A tyrosine on one of the target's strands sits amid this binding site, offering a ring to pack against and a hydroxyl for hydrogen bonding. It belongs to a bacterial DUF6883 domain-containing protein, paired here with a 63-residue minibinder that meets it with two helices and an N-terminal loop. All structures and binding effects below are predictions, not measurements, and may be mistaken.

Target sequence: MKLPYGNLVDRQQIIDKLTTYSLNFEHKEGKHKARLFRDQLGIVLENQEILLTALLQAAINKELMYQTTSEYGNKYVIDFNLTTEVGTSIIRSCWIIRIGEVYPRLITVYPID

Starting binder: FSVAEMSFEQKEELLRDTLSNYSEPAAMVKKAGGGEVRDAFERMVAESSFAGTIMEHMAKDLQ

Predicted complex (target, then binder):
Amino acid sequence: MKLPYGNLVDRQQIIDKLTTYSLNFEHKEGKHKARLFRDQLGIVLENQEILLTALLQAAINKELMYQTTSEYGNKYVIDFNLTTEVGTSIIRSCWIIRIGEVYPRLITVYPID
Amino acid sequence: FSVAEMSFEQKEELLRDTLSNYSEPAAMVKKAGGGEVRDAFERMVAESSFAGTIMEHMAKDLQ
């Protein structure tokens, strides 16, 4: 099964999440993910397009690892491989479809291996 | 370096730090306003996902 409404993911929402959280070395919680991306793949804000493009493609093309239903929305997990000049990693992306909305939002992304 | 390459003690510290930010539901409610409750929930989901990954690596270390 694939991410519901994966073709409706908002590119700017992903950019905002990467900029403010997952690739932000100043974010209290996100800095740990940013360090992993830099160390394993050489991905930082300046070249985030590599990760952005991969996330957009994964949202459309990849099978879910699993999904969870809650009162606040449905969570979806997609894992995909990403290769850069620095290395290859398995990337876990976590998405939510909020109650009352019909498009996924990226809530976190990080290398798992 | 990667999560897998961290020592067990480094994984424990990272897990403790990850969990410390959202360890109590009451603290989440106090911080959240209306729409902010949803944002707090989504942040909790993000950190619990990362914590789960760390714990999977710790479990492999003990096998």
């Amino acid at each position: 099964m694939k991410l519901p409404y994966g073709n409706l993911v908002d590119r700017q929402q992903i950019i905002d999440k990467l900029t403010t959280y997952s690739l932000n070395f100043e974010h209290k919680e996100g800095k740990h993910k940013a360090r992993l991306f830099r160390d394993q793949l050489g991905i930082v804000l300046e070249n985030q397009e590599i990760l952005l493009t991969a996330l957009l493609q994964a949202a459309i093309n990849k099978e879910l690892m699993y999904q969870t239903t809650s009162e606040y929305g449905n969570k979806y997990v997609i894992d995909f491989n990403l290769t850069t000049e620095v290395g290859t990693s398995i990337i876990r992306s976590c998405w939510i479809i909020r109650i009352g909305e019909v498009y996924p939002r990226l809530i976190t992304v990080y290398p798992i291996d | 370096f990667s999560v897998a390459e961290m020592s067990f003690e480094q994984k424990e510290e990272l897990l403790r730090d990850t969990l410390s930010n959202y360890s109590e539901p009451a603290a989440m409610v106090k911080k959240a306003g209306g729409g902010e409750v949803r944002d707090a929930f989504e942040r909790m989901v993000a950190e619990s996902s990362f914590a789960g990954t760390i714990m999977e690596h710790m479990a492999k270390d003990l096998q």

Each mutant makes replacements in the binder and is compared with the parent sequence, the best design up to that point.

## Mutant 1: N21D

N21D, in helix 1, is computed to be strongly unfavorable. The parent's Asn21 rests against target Lys28 and Glu29, whereas the mutant has no reliable predicted placement. Aspartate is nearly the same shape, so the likely problem is its negative charge beside Glu29.

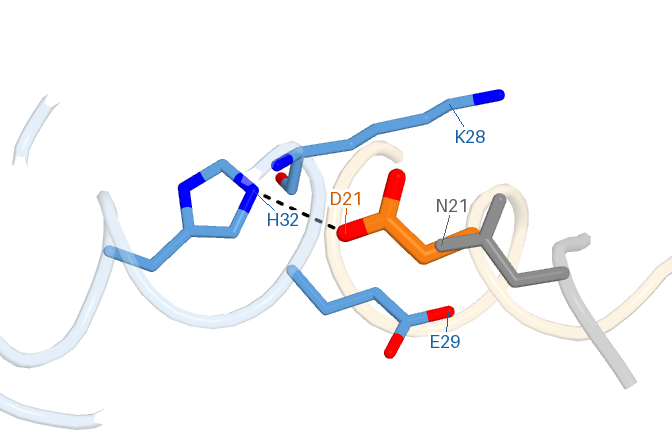
N21D near target Lys28, Glu29 and His32, with the old side chain gray, the new one orange and target residues blue. Throughout, dashed lines are the polar contacts of just the one model drawn; the discussion ignores those that don't recur across predictions.

## Mutant 2: P25L

The helix 1 replacement P25L is computed to be highly favorable. Proline makes no lasting target contact, and leucine only grazes target Glu29, too little to explain the gain. Removing a proline, which lacks a backbone NH, probably steadies the helix. Leu25 joins the parent sequence.

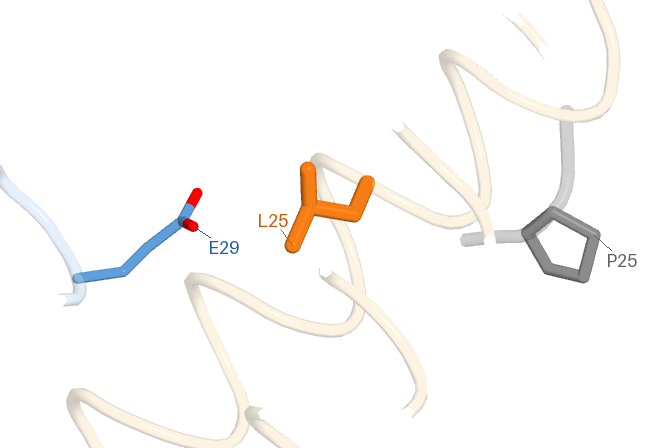
P25L beside target Glu29, with the old binder overlaid on the new pose.

## Mutant 3: E47D

Shortening a helix 2 side chain with E47D is computed to be very unfavorable. Binder Glu47 hydrogen-bonds to target Tyr21 and forms a salt bridge with Lys33, despite lying against the like-charged Glu29. The mutant cannot be placed confidently, suggesting that the charge needs glutamate's reach.

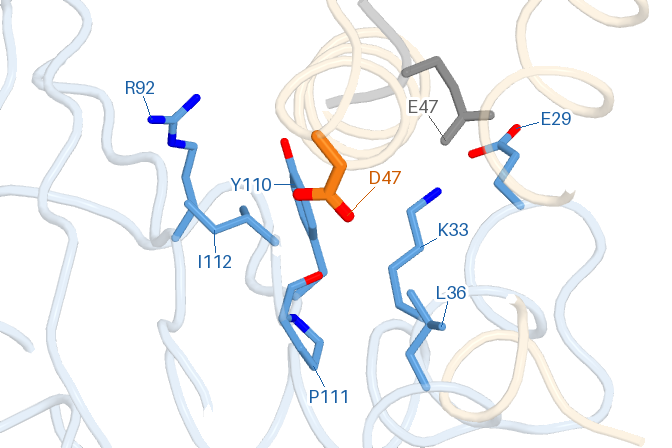
E47D overlaid on the parent's pose, near target Glu29, Lys33 and Tyr110.

## Mutant 4: D17M, E24M, E42L

Together, D17M, E24M and E42L are computed to be strongly unfavorable. In the parent, Asp17 hydrogen-bonds to target His32, Glu24 brushes target Lys28, and Glu42 pairs with target Arg98. Hydrophobic side chains cannot reproduce the polar bonds, which may be why no dependable complex emerges.

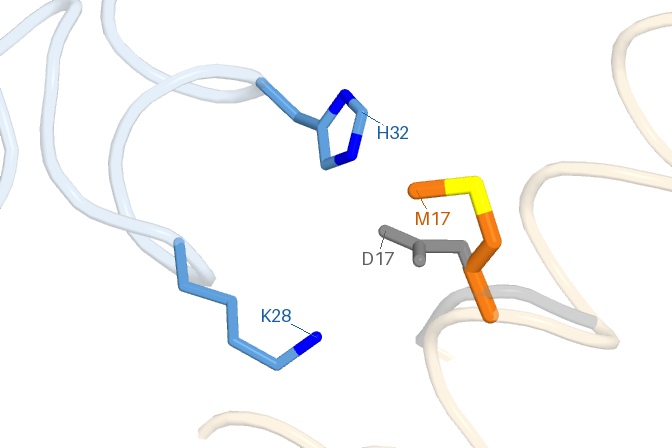
D17M overlaid on the parent's pose, beside target Lys28 and His32.

## Mutant 5: E42R, F50I

The helix 2 pair E42R and F50I is computed to be highly unfavorable, leaving the binder's position uncertain. Arginine puts a positive charge where glutamate pairs with target Arg98. Isoleucine removes a ring nestled among target His32, Lys33, Leu36 and Tyr110. Either could be responsible.

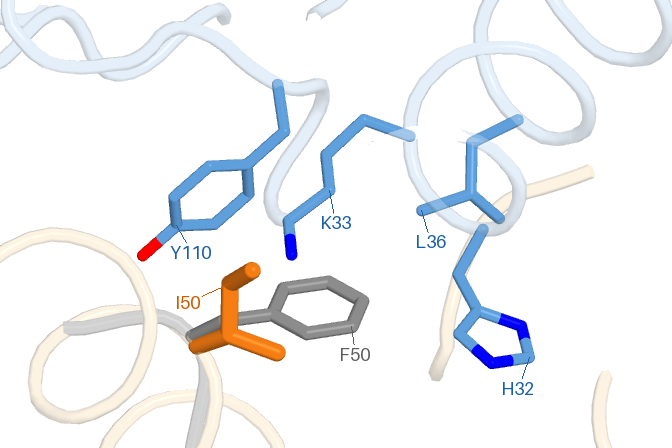
F50I overlaid on the parent's pose, among target His32, Lys33, Leu36 and Tyr110.

## Mutant 6: V3L, R43K, A46D

Combining V3L, R43K and A46D is computed to be very unfavorable. Binder Leu3 still touches target Leu36, but Lys43 loses arginine's salt bridge to target Glu29. Where alanine simply rests on target Thr108, Asp46 bonds to target Tyr21, Thr108 and Lys33. Meanwhile binder Glu47 loses its bond to Tyr21, so the neighboring acids may be competing for partners.

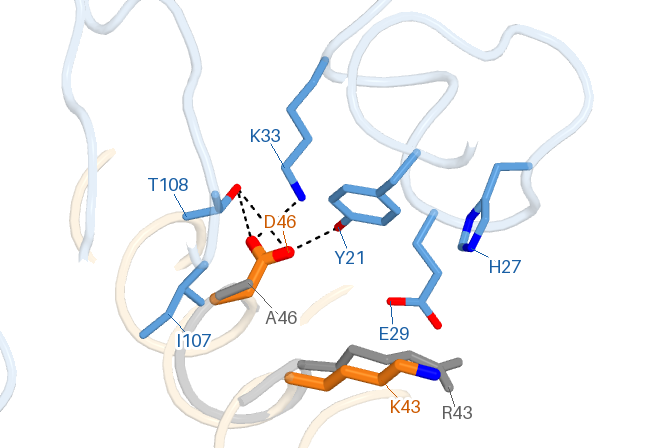
A46D and R43K near target Tyr21, Glu29, Lys33 and Thr108.

## Mutant 7: V3N, L25H, E47D

V3N, L25H and E47D are computed to be strongly unfavorable as a set, with no trustworthy pose. Polar residues replace hydrophobic ones beside target Leu36 and Glu29, but their effect is hidden: shortening binder Glu47, the partner of target Tyr21 and Lys33, gives a similar result alone.

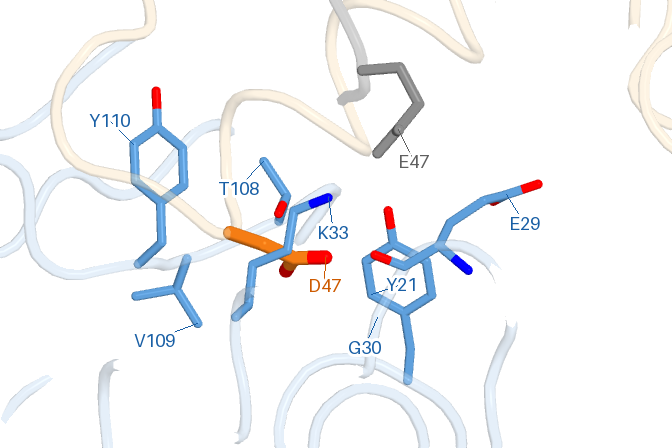
E47D overlaid on the parent's pose, near target Tyr21, Glu29 and Lys33.

## Mutant 8: D17P

In helix 1, D17P is computed to be highly unfavorable, and the complex becomes uncertain. Proline cannot make aspartate's hydrogen bond to target His32, and it probably distorts the helix too.

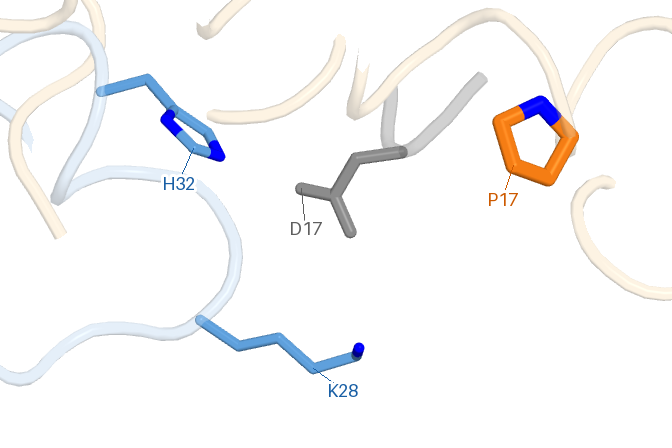
D17P overlaid on the parent's pose, beside target Lys28 and His32.

## Mutant 9: H57K

H57K, late in helix 2, is computed to be very unfavorable. The histidine hydrogen-bonds to the backbone of target Ile112 and leans on Asp113. Lysine might seem a good match for that acid, yet it yields no reliable placement. A compact ring may suit this spot better than a flexible charge.

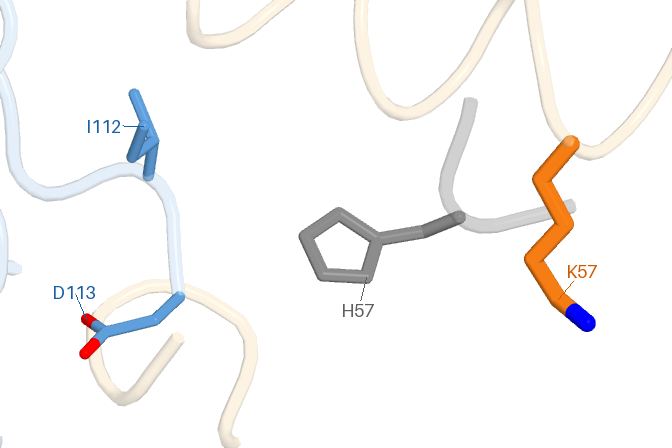
H57K overlaid on the parent's pose, next to target Ile112 and Asp113.

## Mutant 10: E24D, F50W

Pairing E24D with F50W is computed to be strongly unfavorable. Binder Asp24 turns a glancing contact with target Lys28 into a salt bridge. Trp50 stays against target Lys33, Leu36 and Tyr110 but loses His32, and some packing on target Ser70 and Tyr72 disappears. The larger ring may shift helix 2, though neither replacement is tested alone.

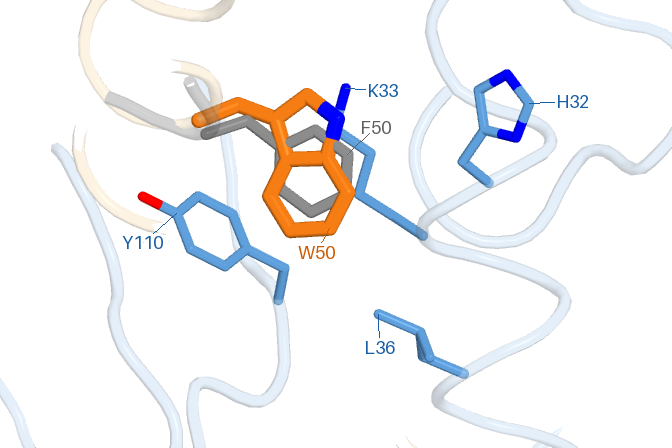
F50W among target His32, Lys33, Leu36 and Tyr110.

## Mutant 11: L14F, D17G

The effect of L14F with D17G is computed to be highly unfavorable. Both original helix 1 residues engage target His32, leucine by packing and aspartate by a hydrogen bond. The mutant has no convincing pose, perhaps because phenylalanine crowds the site or glycine gives up that bond and loosens the helix.

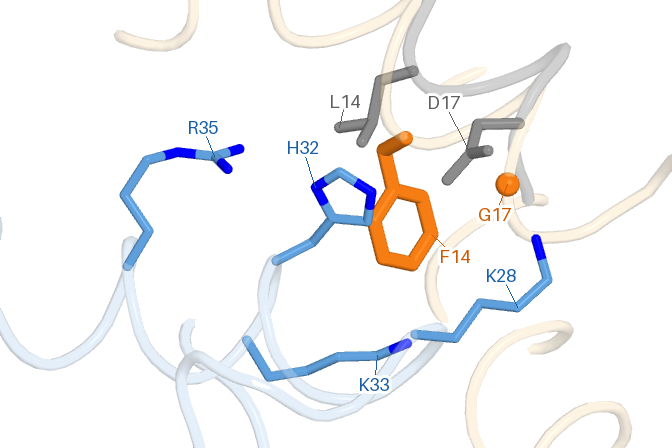
D17G and L14F overlaid on the parent's pose, near target Lys28, His32, Lys33 and Arg35.

## Mutant 12: F1Q, V3I

In the N-terminal loop, F1Q and V3I are computed to be favorable. Binder residue 1 keeps its hydrogen bond to target Asp39, made through the binder's backbone. Ile3 retains valine's packing against target Leu36 and adds a backbone-to-backbone bond with Asp113, while binder Glu42 gains contact with target Ile107. A better-seated loop may explain the gain, and both replacements enter the parent sequence.

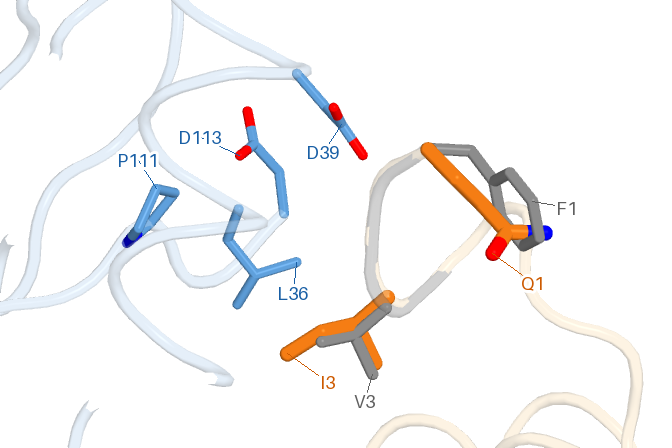
V3I and F1Q near target Leu36, Asp39 and Asp113.

## Mutant 13: Q1K, I3K, E47L

The trio Q1K, I3K and E47L is computed to be very unfavorable and cannot be positioned reliably. Lys3 brings a charge to hydrophobic target Leu36, and Leu47 cannot make glutamate's bonds to target Tyr21 and Lys33. Both are plausible causes.

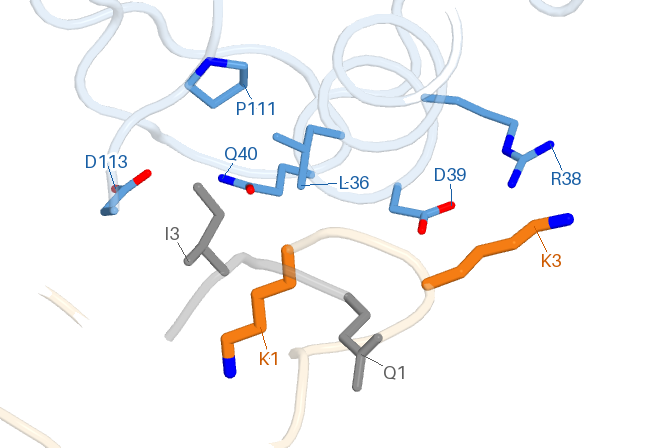
I3K and Q1K overlaid on the parent's pose, near target Leu36, Asp39 and Asp113.

## Mutant 14: H57F

H57F is computed to be unfavorable. Phenylalanine lies against target Ile112 but lacks histidine's hydrogen bond to its backbone. The binder's loop also loses its bonds to target Asp39 and Asp113, and new bonds to target Arg92 apparently do not compensate. The penalty is milder than lysine's, consistent with a preference for a ring that can also hydrogen-bond.

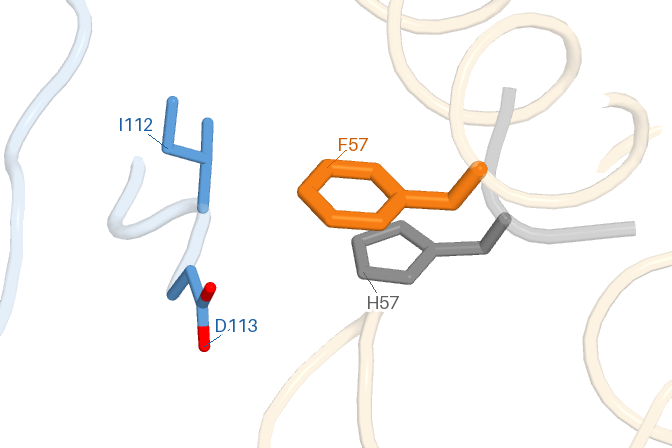
H57F beside target Ile112 and Asp113.

## Mutant 15: Q1M, R38A, E47Q

Taken together, Q1M, R38A and E47Q are computed to be unfavorable. Met1 preserves the backbone bond to target Asp39, and Ala38 removes a like charge beside target Arg98. Gln47 still touches target Glu29 but loses the bonds to Tyr21 and Lys33, which may outweigh the reduced repulsion.

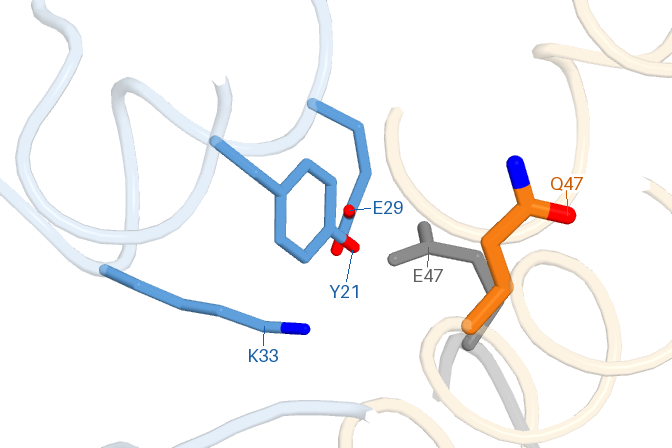
E47Q near target Tyr21, Glu29 and Lys33.

## Mutant 16: R38E, E42L, S49D

On helix 2, R38E, E42L and S49D are computed to be strongly unfavorable, with no dependable complex. Glu38 could in principle attract target Arg98, but Leu42 removes an existing salt bridge to it. Asp49 replaces a serine hydrogen-bonded to target Tyr110, possibly adding to the cost.

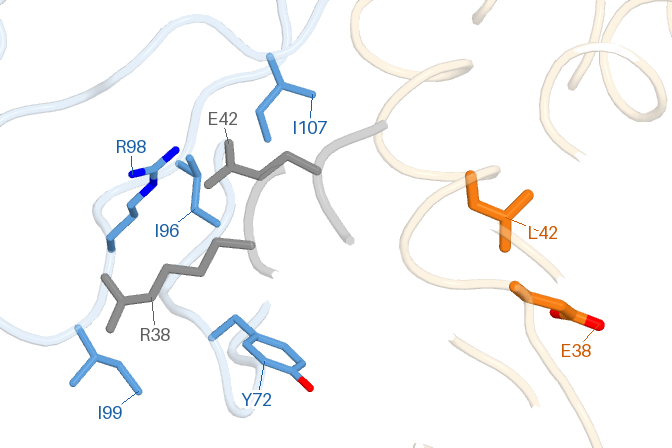
R38E and E42L overlaid on the parent's pose, near target Tyr72, Ile96 and Arg98.

## Mutant 17: S2Y, F41A

S2Y plus F41A is computed to be highly unfavorable. Tyr2 keeps serine's contact with target Gln40 and also reaches Asp113 and the backbone of Thr88. Ala41 still touches target Tyr72 but loses Ser70. Giving up the phenyl ring probably costs more than the loop gains.

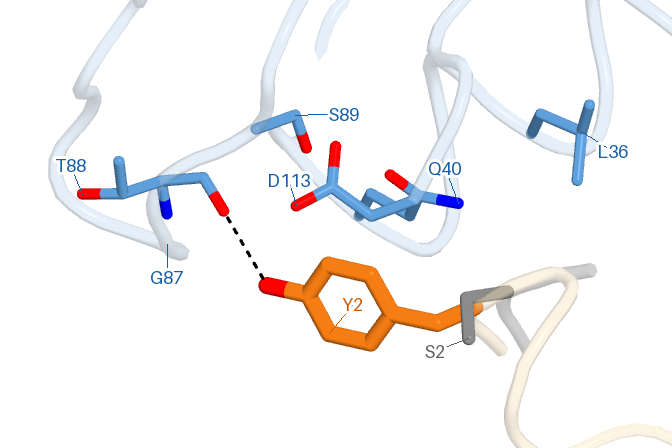
S2Y near target Gln40, Thr88 and Asp113.

## Mutant 18: S20E, V29H, V37A

The combination of S20E, V29H and V37A is computed to be favorable. Binder position 20 has no lasting target contact either way. Where Val29 only skims target Tyr72, His29 packs against it and adds a hydrogen bond, while Ala37 gives up most of valine's contact with that ring. Histidine may drive the gain, with alanine making room, but their effects are not separated. All three are carried forward.

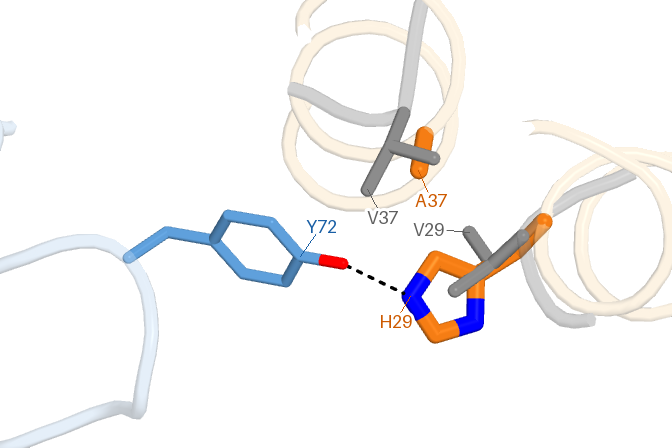
V29H and V37A around target Tyr72.

## What this target wants

Mutant 18 is the best design overall. It carries F1Q, V3I, S20E, P25L, V29H and V37A, and its binding is computed to be far more favorable than the starting binder's.

Final binder: QSIAEMSFEQKEELLRDTLENYSELAAMHKKAGGGEARDAFERMVAESSFAGTIMEHMAKDLQ

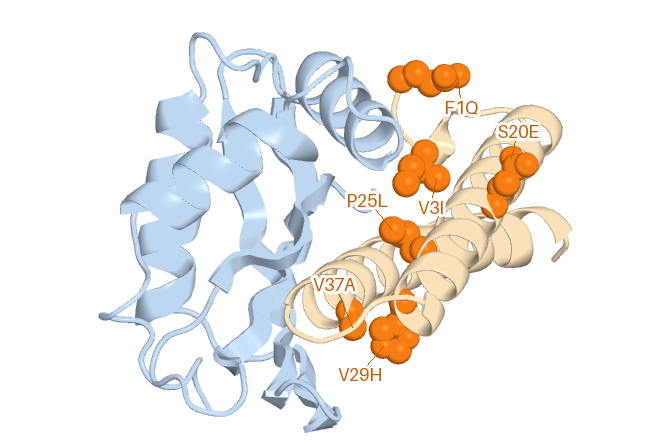
The final complex, with the target pale blue, the binder pale orange and side chains that differ from the start as orange spheres.

The predictions favor an interface built around binder helix 2. Single replacements support a full-length glutamate at 47 for target Tyr21 and Lys33, and histidine at 57 for the backbone of target Ile112. Combined replacements suggest, less directly, keeping Phe41 and Phe50 for packing, Glu42 for target Arg98, Arg43 for target Glu29, Ser49 for target Tyr110, and a small residue at 46.

On helix 1, they favor Asp17 beside target His32, neutral Asn21 beside target Glu29, and leucine at 25. His29 against target Tyr72 and the loop's Ile3 against target Leu36 each belong to a favorable combination.

They disfavor proline at binder positions 17 and 25, an added acid at 21 and perhaps 46, and hydrophobic substitutes for salt-bridging acids. Extra contacts alone do not ensure better predicted binding, especially when established ones are lost in exchange.